# Mutational analysis of a minibinder against a YqcC family protein

The target was a YqcC family protein from an unclassified Pseudoalteromonas.

Target sequence: MYDKTASLLQQLETQLQAHKLWQAEPIDAHLLHSGQPFCVDTLRFEQWLQFVFIVKMRVLVQNRAVLPSSIALTPMAEVQWPGRYLDVHKVLTALDQHLSHDAGGTYE

Starting binder sequence: MTPEERKRRIREIVRNYAEEYKRLRGYGPGIKRALKFPLFFAAPDYGLTLEDAEETWRQLLPKMEEIDREAAQ

The predicted pose of the binder on its target:
């Protein structure tokens, strides 16, 4: 499952680049030190995906570490980008489904 | 980190997440699950173990339910 996760992470990067949501400039490291969910006080959602989510997930994949067993990125994308960047939504949905396959068949 | 600092950090994170839940809860189902992921994903960044993150979630859940009840009145 690590190969599929790596592939989906690359697809996510590609779609963020295609929609000009990927930032070429480095980010100030203090913006990554937030006690808020998704760093909502310091980062846009696309910056969180680029500098926090993808970075950490690639490390976990490279090290064959335990991957998150329950992720839910699609609801946040719907909050931030309602009806926009559908290609990005599709990749995030695929990640949610791929990593949440045994996350307990949640109801609601 | 001392036990007291750990408890304070957990309460700080609970407060931060509860405040964001207040802002997000109206956008649809699944917002509680959407907040669980970043808690566990970022737990090391908060200085918390996975056990600490579980305790944080345990404290956060009833606060989110209280927020739901108050919003329904």
């Amino acid at each position: 499952m690590y190969d599929k996760t790596a592939s989906l992470l690359q697809q996510l990067e590609t779609q963020l680049q295609a929609h000009k949501l990927w930032q070429a400039e480095p980010i100030d490291a203090h913006l990554l030190h937030s006690g808020q969910p998704f760093c909502v006080d310091t980062l846009r959602f696309e910056q969180w995906l680029q500098f926090v989510f993808i970075v950490k997930m690639r490390v976990l994949v490279q090290n064959r570490a335990v991957l998150p067993s329950s992720i839910a990125l699609t609801p946040m994308a719907e909050v931030q980008w309602p009806g926009r960047y559908l290609d990005v939504h599709k990749v995030l949905t695929a990640l949610d489904q791929h990593l949440s396959h045994d996350a307990g068949g949640t109801y609601e | 980190m001392t036990p007291e600092e750990r408890k304070r950090r957990i309460r700080e994170i609970v407060r931060n997440y509860a405040e964001e839940y207040k802002r997000l809860r109206g956008y649809g189902p699944g917002i509680k699950r959407a907040l669980k992921f970043p808690l566990f994903f970022a737990a090391p960044d908060y200085g918390l173990t996975l056990e600490d993150a579980e305790e944080t979630w345990r404290q956060l859940l009833p606060k989110m339910e209280e927020i739901d009840r108050e919003a329904a009145q």

All structures and binding outcomes were predicted by computation, and none was measured experimentally.

Trial 1. The predicted effect of the binder mutations Y27V and F41Y was much weaker binding than in the starting design. F41, in binder helix 2, had lain against target W48, V52, F53, K56, M57 and P68. Tyrosine kept P68 and a backbone hydrogen bond to K56 and reached target L60, but lost the other packing. Its hydroxyl may have suited this largely nonpolar patch poorly, although the smaller V27 in helix 1, still against target V79, could also have contributed.

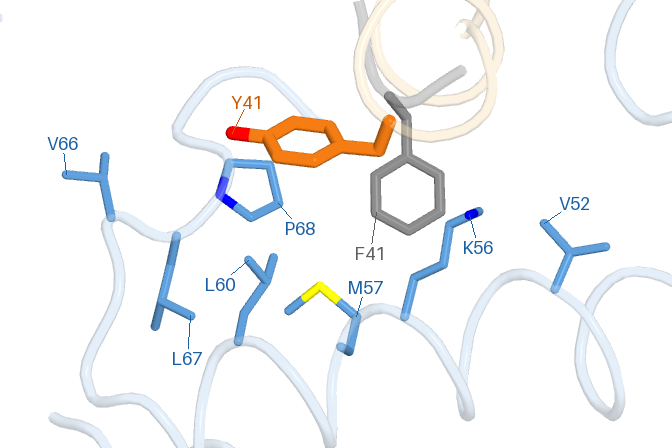
F41Y near target V52, K56, M57, L60 and P68, with the old side chain gray, the new one orange and target residues blue. In every panel, a dashed line is a polar contact in that particular model; only those that persist from model to model count as bonds in the text.

Trial 2. The predicted effect of N16S and F37I on affinity was detrimental. In binder helix 1, S16 preserved a hydrogen bond to the backbone of target G35 but no longer packed against G35 and Q36. In helix 2, I37 retained target F53, P68 and I71 while losing W48 and L73. Both smaller side chains presumably covered less of the target.

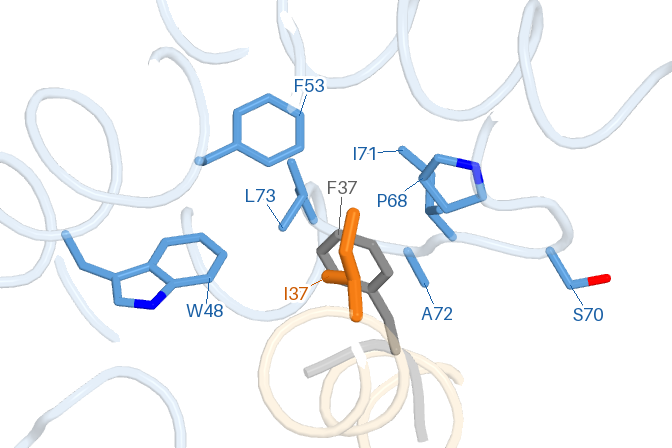
F37I among target W48, F53, P68, I71 and L73.

Trial 3. In terms of predicted binding, I13L with G30A was a step backward from the starting design. Binder L13 met target G35 as isoleucine had, and the methyl group of A30 settled against target P75. Elsewhere, binder F41 lost target W48 and its hydrogen bond to K56, which may have outweighed the added packing.

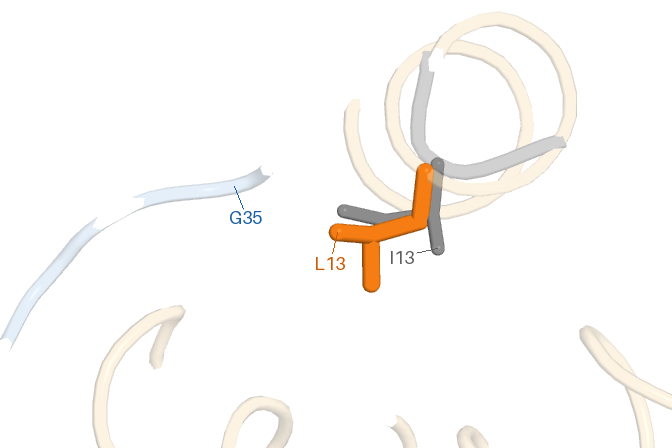
I13L beside target G35.

Trial 4. For the L24G and R33W variant, predicted binding deteriorated sharply. Binder L24 had rested on target M76, and binder R33 on target A72, but the variant could not be placed reliably, so its contacts were unknown. Glycine may have removed useful packing or loosened helix 1, and tryptophan may have crowded the target loop.

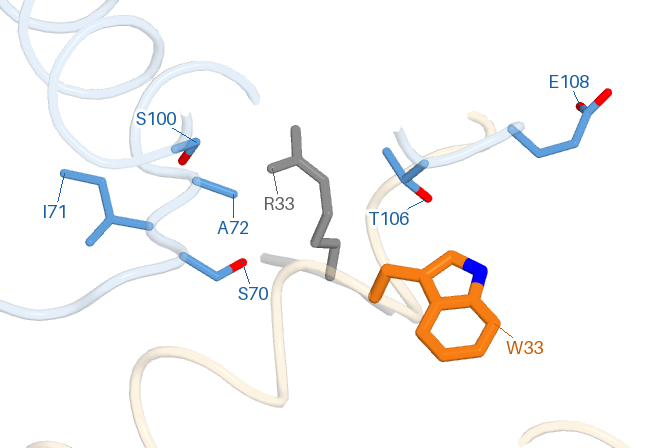
R33W, laid onto the earlier design's pose, near target S70, I71 and A72.

Trial 5. The variant carrying N16Y, E20F and Y46T showed reduced binding in the predictions. Binder F20 added target M76 to the glutamate's contacts with P37 and V40. However, binder Y16 lacked the hydrogen bond to target G35, and T46 only grazed the glycine that tyrosine had covered, suggesting a looser hold on this loop.

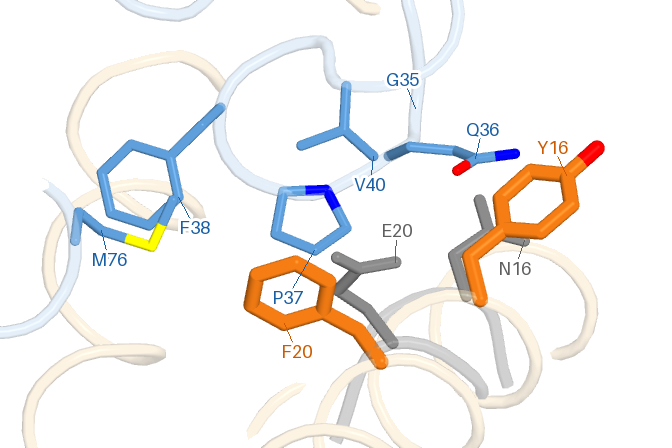
N16Y and E20F with target G35, Q36, P37, V40 and M76.

Trial 6. The N16H, Y27M and R33K variant was expected to bind more weakly than the starting design, still the best design so far. Binder M27 and K33 kept their respective target partners, V79 and A72. H16 stayed against target G35 and Q36 but lost the backbone hydrogen bond, a plausible cause that was not tested alone.

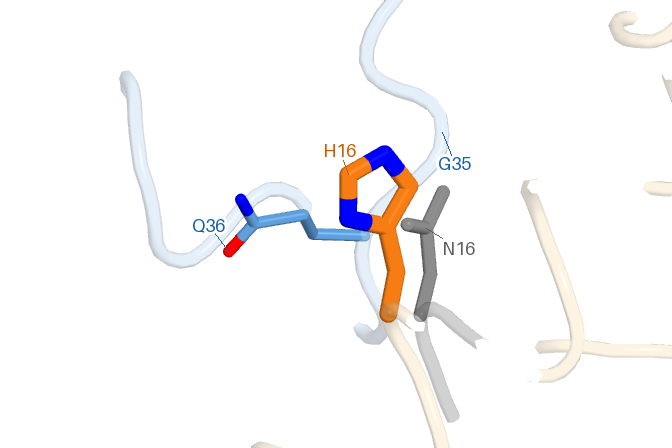
N16H beside target G35 and Q36.

Trial 7. The predicted effect of R33K, A34M and F41L was stronger binding. Where binder A34 had met only target P75, the longer, flexible methionine also reached F38, A72 and M76. K33 stayed on target A72, while L41 kept target W48, F53 and K56 but gave up V52, M57, P68 and the hydrogen bond. Methionine's broader packing may have compensated in this setting, although its contribution was not isolated. All three mutations were carried forward.

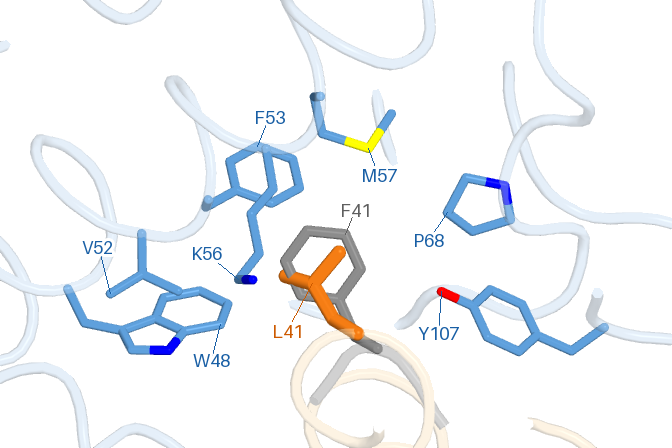
F41L among target W48, V52, F53, K56, M57 and P68.

Trial 8. For F37M with F40L, essentially no effect on affinity was expected. Binder M37 preserved the phenylalanine's contacts except target W48, and L40 moved from target Y107 to P68. Binder K36 gained a hydrogen bond to the backbone of target S69, whereas binder I13 and Y46 left target G35. Gains and losses apparently balanced, and neither mutation was kept.

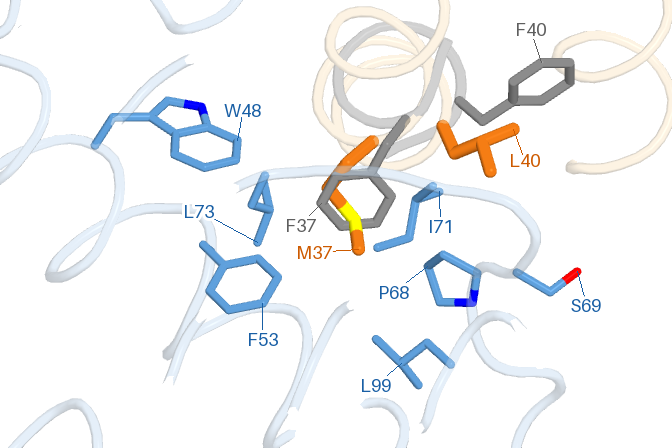
F37M and F40L with target W48, F53, P68, I71 and L73.

Trial 9. In terms of modelled binding, P38N with L41F was an improvement over the best design so far. In binder helix 2, N38 kept the proline's contact with target F38, added P37 and formed a hydrogen bond to the F38 backbone. Unlike proline, asparagine can donate hydrogen bonds to an exposed loop. The restored F41 regained target M57, P68 and the hydrogen bond to K56. Either mutation could have driven the gain, and both were retained.

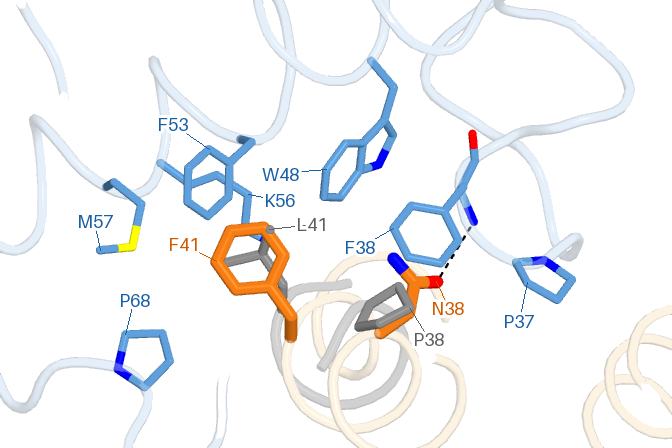
L41F and P38N with target P37, F38, W48, F53, K56 and M57.

Trial 10. For the E20R, L35V and F41L variant, modelled binding deteriorated greatly. The binder shifted, leaving L41 against only target K56. V35 lost the leucine's contact with target P37, although R20 kept P37 and added V40. Because L41 had appeared in the improved design of trial 7, the loss seemed to depend on the residues accompanying it.

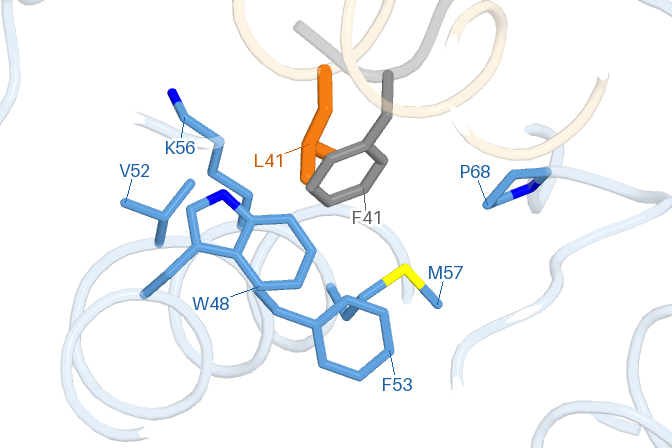
F41L near target W48, F53, K56, M57 and P68.

Trial 11. The Y17F, K33L and Y46I variant showed greatly reduced computed binding, and no dependable bound arrangement emerged. Previously, binder Y17 had touched target P37, K33 had touched target A72, and Y46 had covered target G35 while hydrogen bonding to the Q36 backbone. Each mutation removed a polar group, but which loss mattered could not be determined.

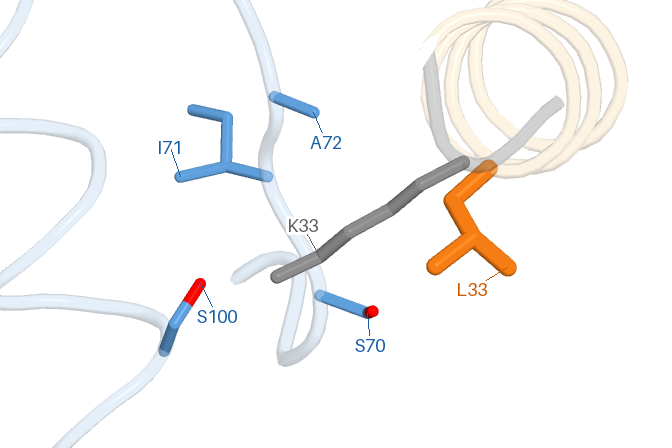
K33L, laid onto the earlier design's pose, near target S70, I71 and A72.

Trial 12. The L35A and Y46R variant was expected to bind far more weakly than the best design so far. Binder R46 preserved the tyrosine's contacts and added a hydrogen bond to the backbone of target S34. A35, however, no longer reached target P37, and binder I13 left target G35. The extra polar contact perhaps could not replace nonpolar packing around this loop.

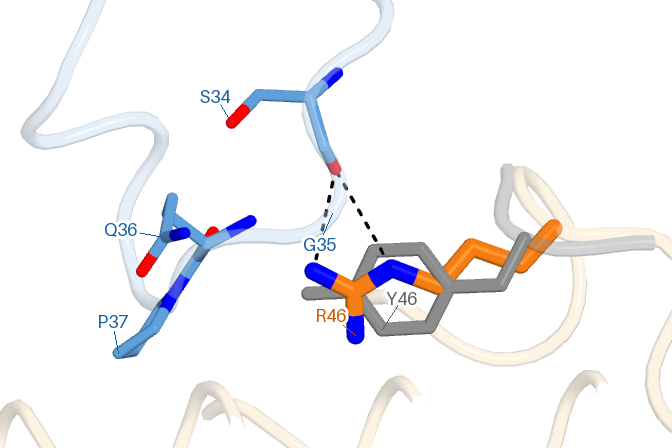
Y46R beside target S34, G35, Q36 and P37.

Trial 13. The predicted effect of F41M and Y46Q was much weaker binding. Binder M41 touched target W48, V52 and K56 but lost F53, M57, P68 and the hydrogen bond. Q46 exchanged the tyrosine's contacts for hydrogen bonds to the backbone of target H33 and S34. Flexible side chains seemed poor substitutes for the broad aromatic rings at one or both sites.

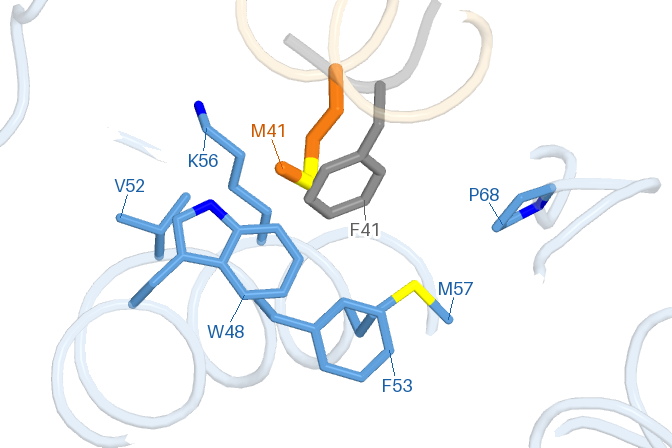
F41M among target W48, V52, F53, K56, M57 and P68.

Trial 14. The predicted effect of K32A and E54R on affinity was beneficial. Neither position 32 in binder helix 2 nor position 54 in helix 3 made a persistent target contact before or after, so the contacts did not explain the gain. An indirect influence on helix stability or charge distribution was possible. Both mutations were carried forward.

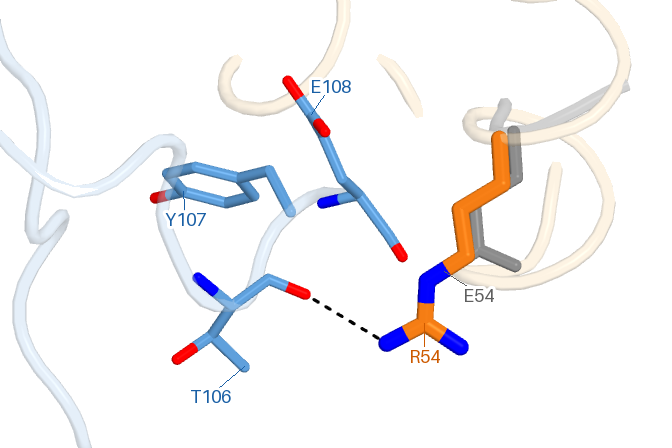
E54R shown with target T106, Y107 and E108.

Trial 15. In terms of predicted binding, Y17M with F37V was a large step backward. Binder Y17 had lain on target P37, and binder F37 had nestled among target F38, W48, F53, S70, I71 and L73. The variant's position on the target was too uncertain to assign contacts. Valine was plausibly too small for that pocket, although losing the tyrosine ring may also have mattered.

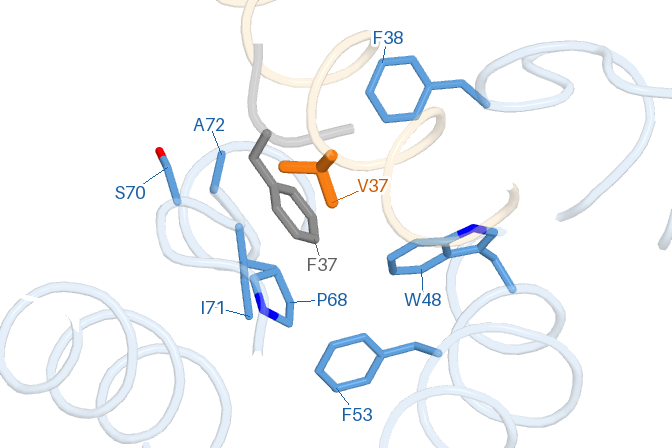
F37V shown with target F38, W48, F53, S70 and I71.

Trial 16. For the K33R and M34A variant, predicted binding persisted almost unchanged, and these reversions were not kept. Binder R33 only brushed target A72, but A34 maintained the methionine's contacts with target F38, P75 and M76, and binder L24 also reached M76. Methionine therefore appeared dispensable in this background, whatever its role in trial 7.

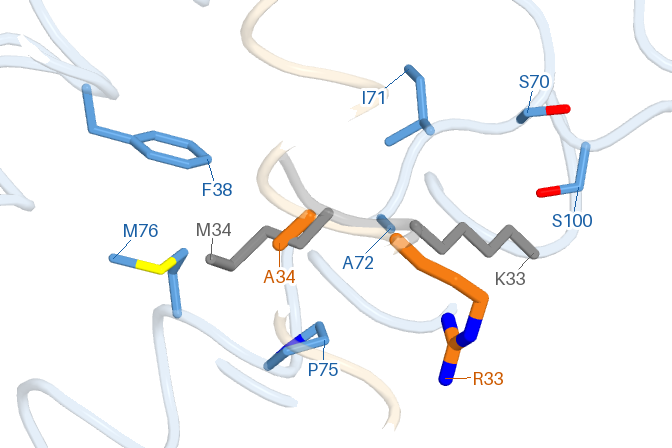
M34A and K33R with target F38, A72, P75 and M76.

Trial 17. The M34F and D45Y variant showed much reduced binding when modelled. Binder F34 kept target F38 and M76 but traded P75 for target F45. On binder helix 2, Y45 replaced the aspartate's salt bridge to target K56 with packing against V52 and K56. Either the lost charge pairing or a rigid ring at position 34 could have been responsible.

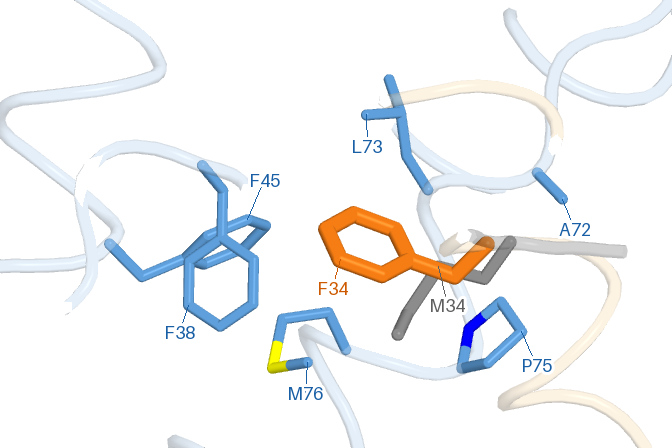
M34F among target F38, F45, P75 and M76.

Trial 18. The G30A, M34R and F37M variant was expected to bind far more weakly than the best design so far. The binder moved, and A30 made no lasting contact. R34 left target F38, P75 and M76 for S70 and A72, while M37 met only target S69 and I71. Since M37 had been tolerated in trial 8, placing a charge against a nonpolar patch was a plausible cause, though G30A had also accompanied a decline in trial 3.

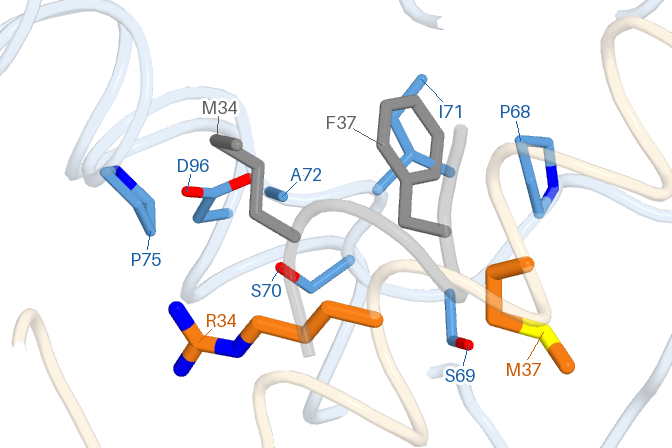
F37M and M34R near target S69, S70, I71, A72 and P75.

The best design overall came from trial 14. It carried K32A, R33K, A34M, P38N and E54R, had a confidently modelled interface, and was predicted to bind far better than the starting design.

Final binder sequence: MTPEERKRRIREIVRNYAEEYKRLRGYGPGIAKMLKFNLFFAAPDYGLTLEDARETWRQLLPKMEEIDREAAQ

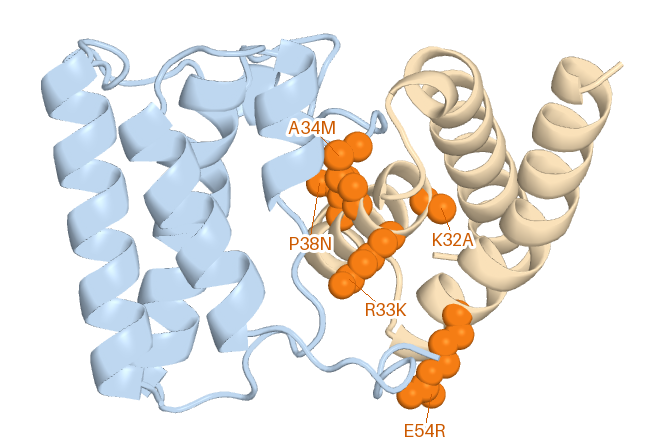
The final complex, with the target pale blue, the binder pale orange and side chains that differ from the start as orange spheres.

Taken together, the predictions favored phenylalanines at binder positions 37 and 41, set against the hydrophobic surface around target W48 and F53. Methionine at 37 and leucine at 41 were tolerated only in certain combinations. At binder position 34, methionine or alanine suited target F38, P75 and M76, while aspartate at binder position 45 complemented target K56. Along the target loop from G35 to F38, the favored designs combined hydrogen bonds from binder N16, N38 and Y46 to the target backbone with packing by binder I13, Y17 and L35.

The predictions disfavored variants with β-branched residues at binder position 37, tyrosine or methionine at 41, phenylalanine or arginine at 34, shorter side chains at 35, or replacements of N16, Y17, D45 or Y46. Because every trial combined mutations, these individual preferences remained inferences. The overall pattern favored a binder that filled the target's hydrophobic surface with aromatic rings while hydrogen bonding to the backbone of the neighboring loop.